# Fitting a minibinder to the globin domain of yeast flavohemoprotein

How can a small helical protein cover greasy side chains while accommodating the histidines, lysines and backbone groups beside them? That was the problem posed by this site on the globin domain of Saccharomyces cerevisiae flavohemoprotein. Every structure and binding effect described here was computed, not measured.

Target sequence: MLAEKTRSIIKATVPVLEQQGTVITRTFYKNMLTEHTELLNIFNRTNQKVGAQPNALATTVLAAAKNIDDLSVLMDHVKQIGHKHRALQIKPEHYPIVGEYLLKAIKEVLGDAATPEIINAWGEAYQAIADIFITVEK

Starting binder, 82 residues: SEIRRKMKRILELMDEGSEEARREAFRILREVLEDERLTGEDALFALLLGQEVFYYFGDDDDDEDELDYEEFMRLAEKALRR

The binder's helix 3 supplied most of the interface, setting L44, F45 and L48 against target A64, I81 and F133, respectively. Helices 1 and 4 added contacts. Throughout, residues belong to the binder unless marked as the target's.

## F45V

The predicted interface for F45V was likely worse than that of the starting design. In helix 3, F45 had rested against target H77 and I81, but the mutant found no reliable binding position. Valine's branching near the backbone suits helices poorly, which may have contributed.

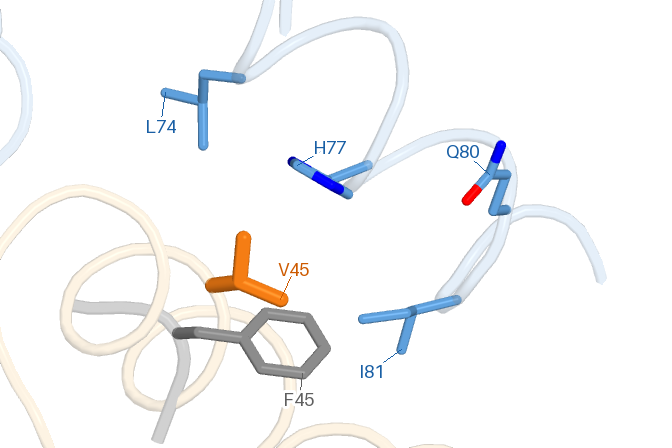
F45V, with the old side chain gray, the new one orange, and target L74, H77, Q80 and I81 blue. Each close-up shows one of several predicted models, with close polar atoms joined by dashes; only those that persist from model to model count as bonds in the text.

## F45A, Q51N, Y55F and Y69W

Prediction flagged these swaps for a possible affinity loss. They altered three contacting residues in helix 3 and one in helix 4. The mutant could not be placed with confidence, and no single swap could be blamed.

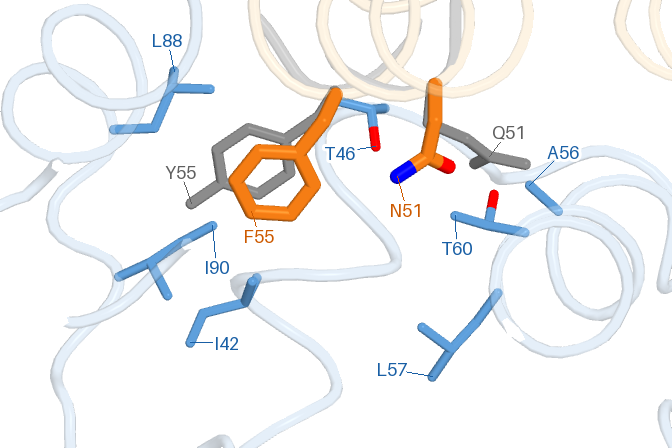
Y55F and Q51N near target T46, A56, T60 and L88, with the old binder laid onto the new pose.

## Y69W

With Y69W alone, binding was predicted to go up. This helix 4 position moved from target K49 and A52 to target A52 and A56, where the broader ring may have covered the small methyl groups better. Q51 also gained a hydrogen bond to target T60. This mutant became the best design so far.

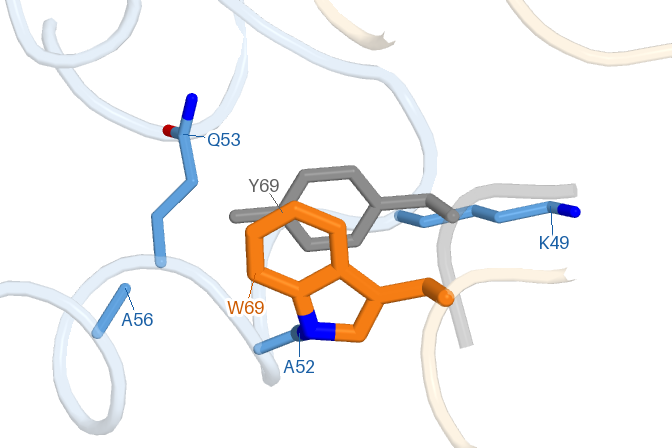
Y69W beside target K49, A52, Q53 and A56.

## E41K

The modelled interface for E41K was likely worse than that of the best design so far. At the start of helix 3, lysine kept the contact with target V73 and added a backbone hydrogen bond to target H77. Losses elsewhere may have outweighed this, as L47 left target T60 and L48 left target F133.

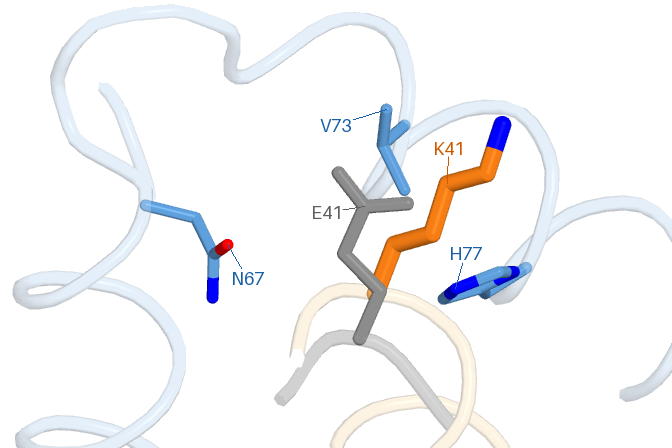
E41K beside target N67, V73 and H77.

## L48I

L48I drew a computed flag for possible affinity loss. Midway along helix 3, leucine had touched target F133, and isoleucine also reached target T60, I81 and A87. However, M73 and R81 lost target T59 and E18, respectively, suggesting that the new fit came at helix 4's expense.

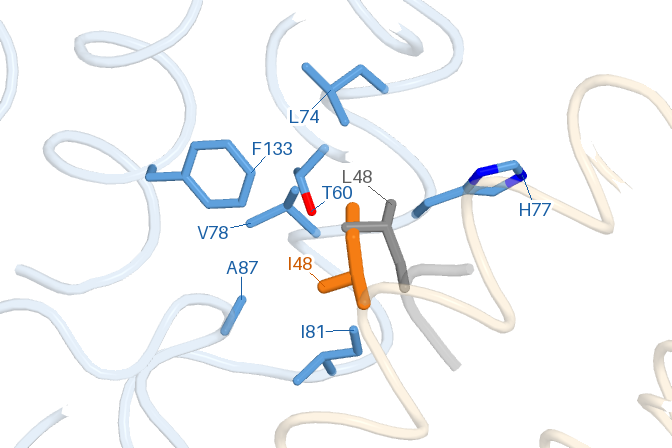
L48I among target T60, I81, A87 and F133.

## L48Q

With L48Q, predicted binding fell sharply. The leucine that had met target F133 became a polar amide, and no dependable pose emerged. Burying an amide without hydrogen-bond partners is costly, a plausible reason why it fared so much worse than isoleucine.

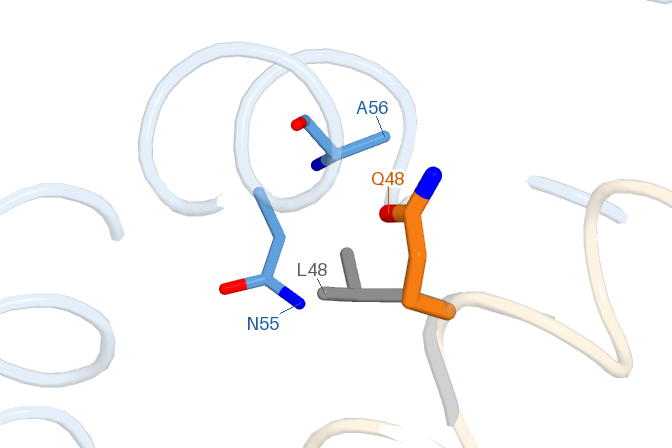
L48Q near target N55 and A56, with the old binder laid onto the new pose.

## F45A, L47Y, E52A and W69Y

This mutant's predicted interface was likely far worse than that of the best design so far, and its placement was uncertain. It gave up the favorable tryptophan and removed the glutamate that had hydrogen-bonded to the backbone of target R86 and A87. Either could have mattered, but the four effects were inseparable.

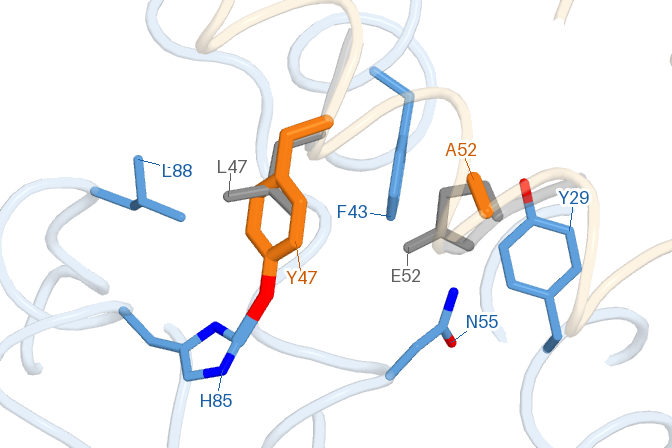
E52A and L47Y near target Y29, F43, H85 and L88, with the old binder laid onto the new pose.

## E41S, L47Y, D59Q and D61E

The predictions flagged a possible affinity loss for this set. S41 traded target V73 for a backbone hydrogen bond to target N67, while Y47 kept target T59 and T60 and bonded to the backbone of target A56. Both loop swaps lost salt bridges to target K49, perhaps offsetting those additions.

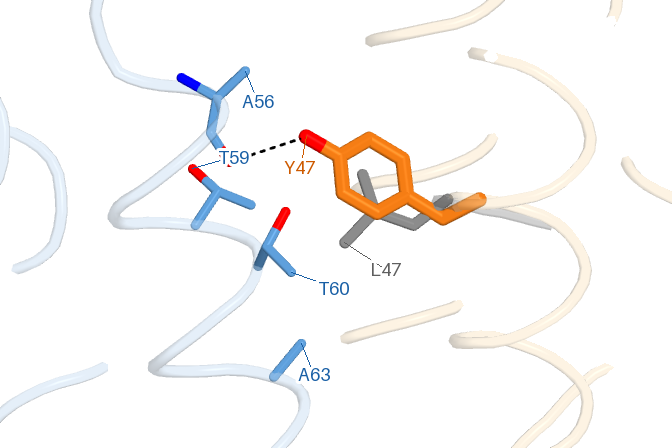
L47Y beside target A56, T59, T60 and A63.

## W69E

With W69E, binding was expected to go down. Glutamate retained target A52 and hydrogen-bonded to target T46, but lost target A56. Further along helix 4, M73 and L80 also lost contacts. A charged group seemed a poor substitute for a ring here, and W69 stayed.

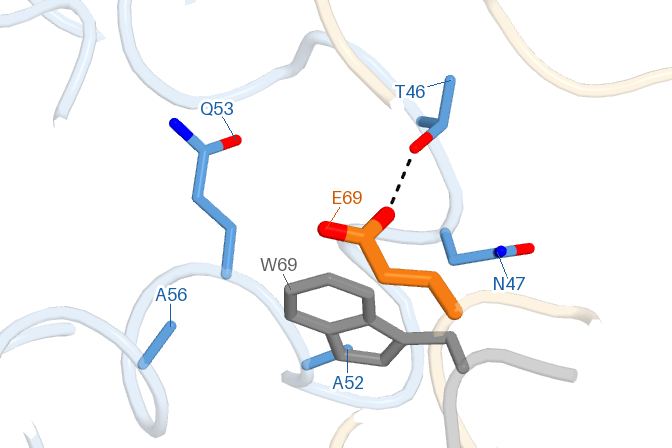
W69E beside target T46, N47, A52 and A56.

## E41V, L47Y, Y56Q and D61E

The computed interface for this mutant was likely far better than that of the best design so far. Where E41 had touched target V73, V41 also met target N67, D70 and H77. Y47 exchanged target T60 for target A56, Q56 let go of target H85, and E61 lost the salt bridge to target K49. D42 gained a hydrogen bond to target H77.

Valine plausibly suited a neighborhood containing both a nonpolar side chain and an acid, though no mutant isolated its effect. All four swaps were carried forward.

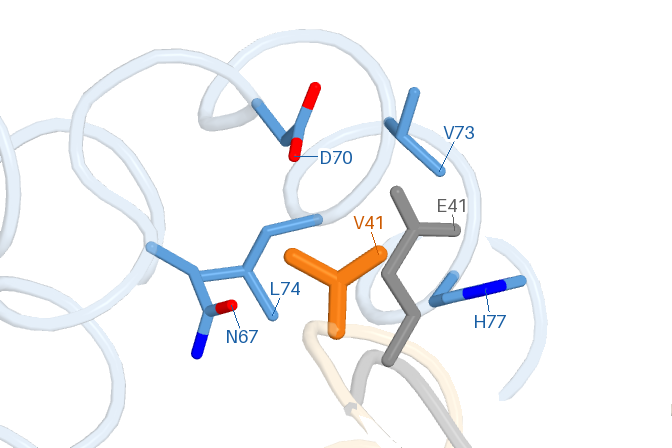
E41V among target N67, D70, V73, L74 and H77.

## L11Y, L44M, F45Y and Y47F

These swaps were flagged for a possible large loss of predicted affinity. Y11 and Y45 each left target Q80, reaching target H83 and V78, respectively. M44 lost target T60 as F47 gained it, and D15 lost its salt bridge to target K84. Two enlarged residues beside target I81 may have crowded the interface.

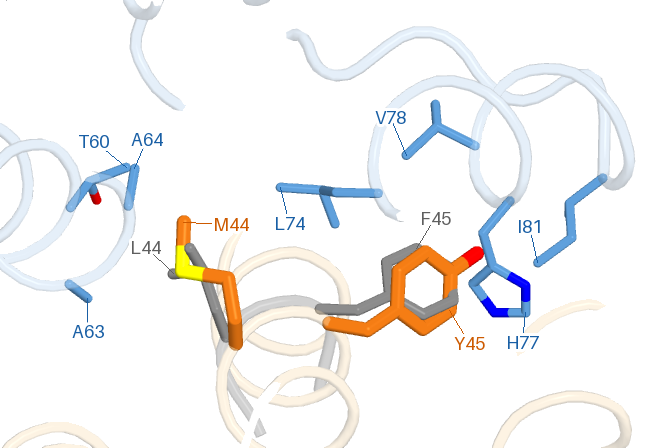
L44M and F45Y among target A63, A64, L74, H77 and I81.

## G40T

With G40T, modelled binding dropped steeply. G40, in the loop before helix 3, had only grazed target N67, yet the mutant had no convincing pose. That faint contact explained little. The loop may have needed glycine's tiny size or its access to unusual backbone angles.

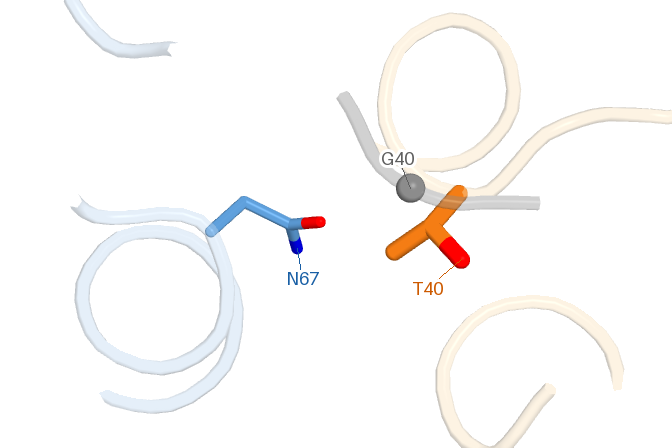
G40T beside target N67.

## F45A

The predicted interface for F45A was likely slightly better than that of the best design so far, and the swap was kept. Alanine retained target H77 but gave up target Q80 and I81, so contacts did not explain the gain. Its preference for helices might have helped, consistent with valine's poorer showing in an earlier background. The previous mutants containing F45A had mixed its effect with other swaps.

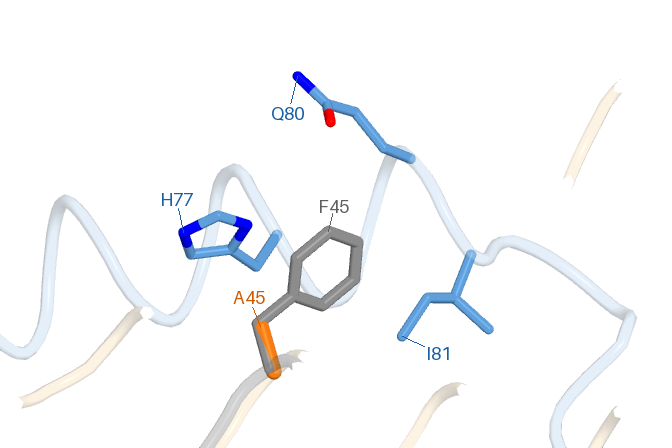
F45A beside target H77, Q80 and I81.

## E52Q

E52Q was marked as possibly neutral for predicted affinity and was not kept. In helix 3, glutamine preserved the hydrogen bonds to the backbone of target R86 and A87, added one to target Q89, and lost contact with target H85. The negative charge therefore appeared dispensable.

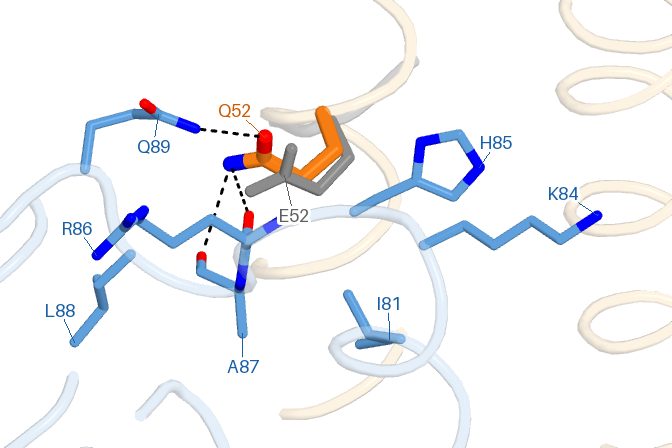
E52Q beside target H85, R86, A87 and Q89.

## L11W

With L11W, binding was predicted to go far down. In helix 1, leucine had lain against target Q80, I81 and K84, whereas tryptophan met target I81 and H85. E52 lost its hydrogen bond to target A87, and Y55 also lost touch with that residue, suggesting that the bulky ring disturbed helix 3.

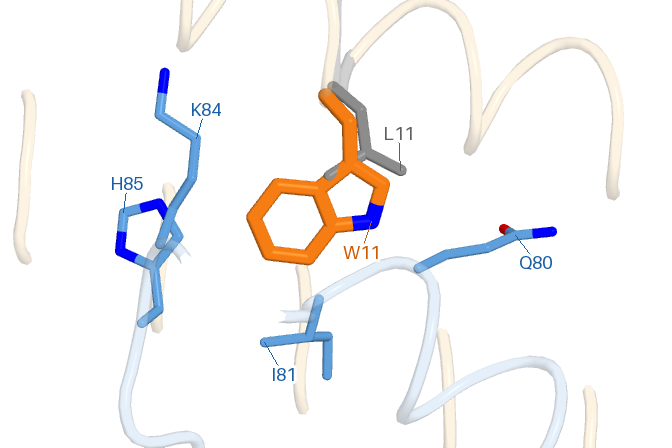
L11W among target Q80, I81, K84 and H85.

## Q51I

The modelled interface for Q51I was likely about equal to that of the best design so far. Q51, in helix 3, had by now only brushed the target. Isoleucine settled against target A87 while Y55 lost that contact, perhaps an even trade. Q51 stayed.

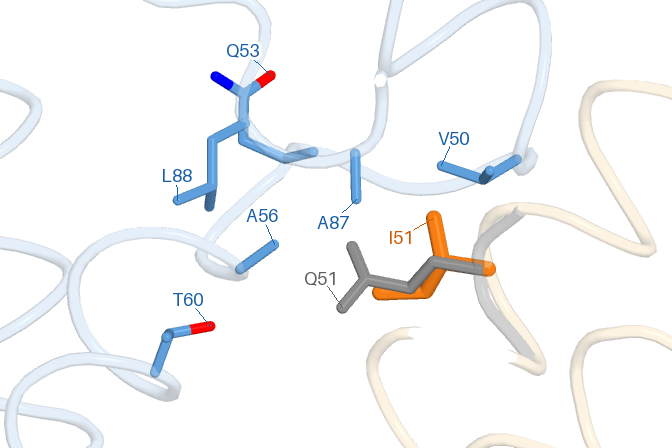
Q51I near target A56, T60, A87 and L88.

## E52M, Q56K, W69F and F72Y

Prediction marked this set as possibly leaving affinity unchanged, and it was not adopted. M52 replaced hydrogen bonds to the target backbone with packing against target I81, H85 and A87, which may have compensated. Position 69 shifted from target V50 and Q53 to target K49 and A52. Positions 56 and 72 made no lasting contact before or after.

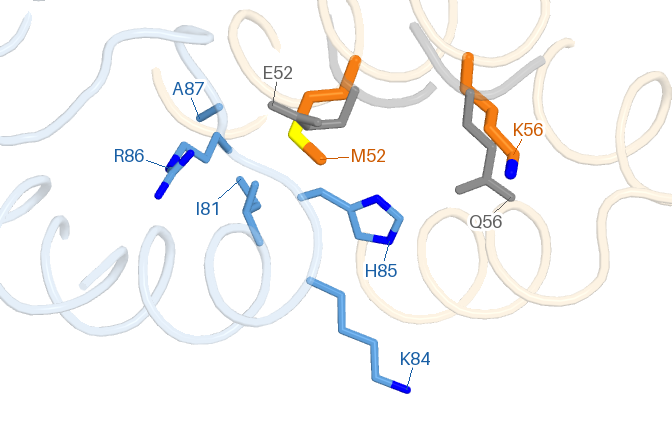
E52M and Q56K with target I81, H85, R86 and A87.

## W69F

With W69F alone, binding was expected to stay flat. The smaller ring touched target G51 and A52 instead of target V50 and Q53. Either aromatic side chain seemed able to cover this stretch, and W69 was retained.

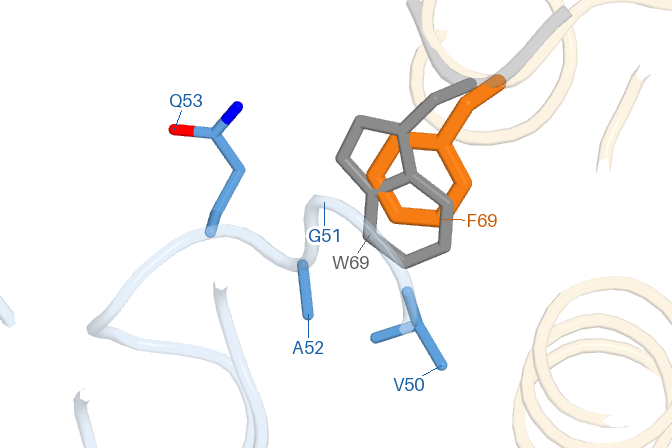
W69F beside target V50, G51, A52 and Q53.

## R4E, Q51N, Y55D and W69F

This mutant's predicted interface was likely slightly worse than that of the best design so far. In helix 1, E4 lost arginine's contact with target H77, while in helix 3, N51 stayed clear of the target. D55 gave up target A87 but hydrogen-bonded to target Q48 as well as Q89, and F69 kept only target V50. Reduced packing may have caused the small decline.

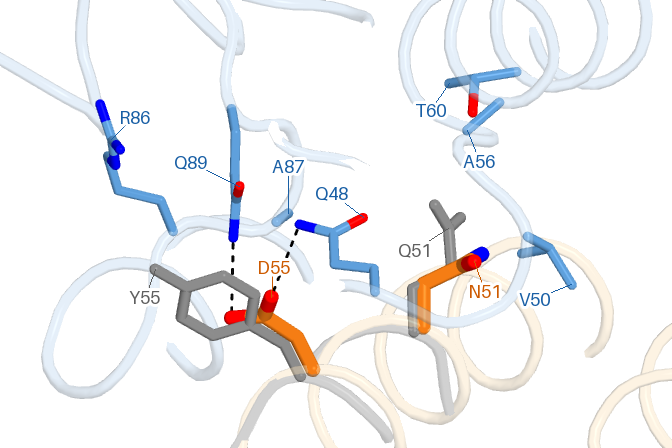
Y55D and Q51N near target Q48, A56, A87 and Q89.

## The resulting design

The best design overall carried E41V, F45A, L47Y, Y56Q, D61E and Y69W. It was predicted to bind far better than the start, with a confidently modelled interface.

Final binder: SEIRRKMKRILELMDEGSEEARREAFRILREVLEDERLTGVDALAAYLLGQEVFYQFGDDEDDEDELDWEEFMRLAEKALRR

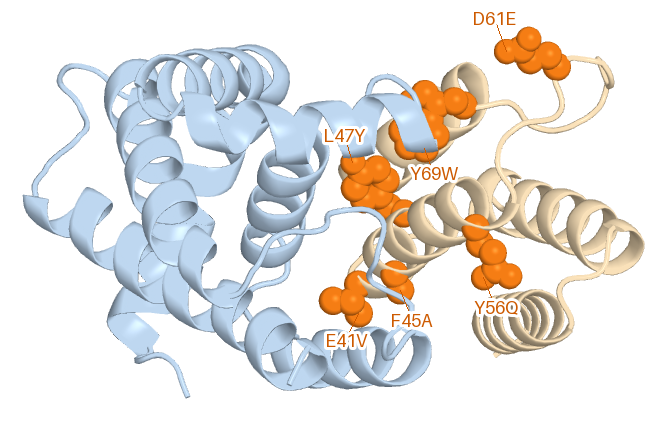
The final complex, with the target pale blue, the binder pale orange, and side chains that differ from the start as orange spheres.

## What this target wants from a binder

The predictions favored a nonpolar face on helix 3, with V41 against target V73, L44 against target A63, A64 and L74, and L48 against target F133. Alanine sufficed at position 45, and Y47 rested on target T59. In helix 1, leucine suited position 11 beside target I81. In helix 4, tryptophan and phenylalanine served about equally at position 69.

Polar contacts completed the modelled interface: D15 with target K84, D42 with target H77, Y55 with target Q89, and E52 with the backbone of target R86 and A87. Position 52 also accepted glutamine, and position 51 isoleucine.

The predictions argued against tryptophan at 11, threonine in place of G40, lysine at 41, valine at 45, isoleucine or glutamine at 48, and glutamate at 69. Extra contacts at one position often came with losses elsewhere, so the predictions favored side chains that suited the fit of the whole binder.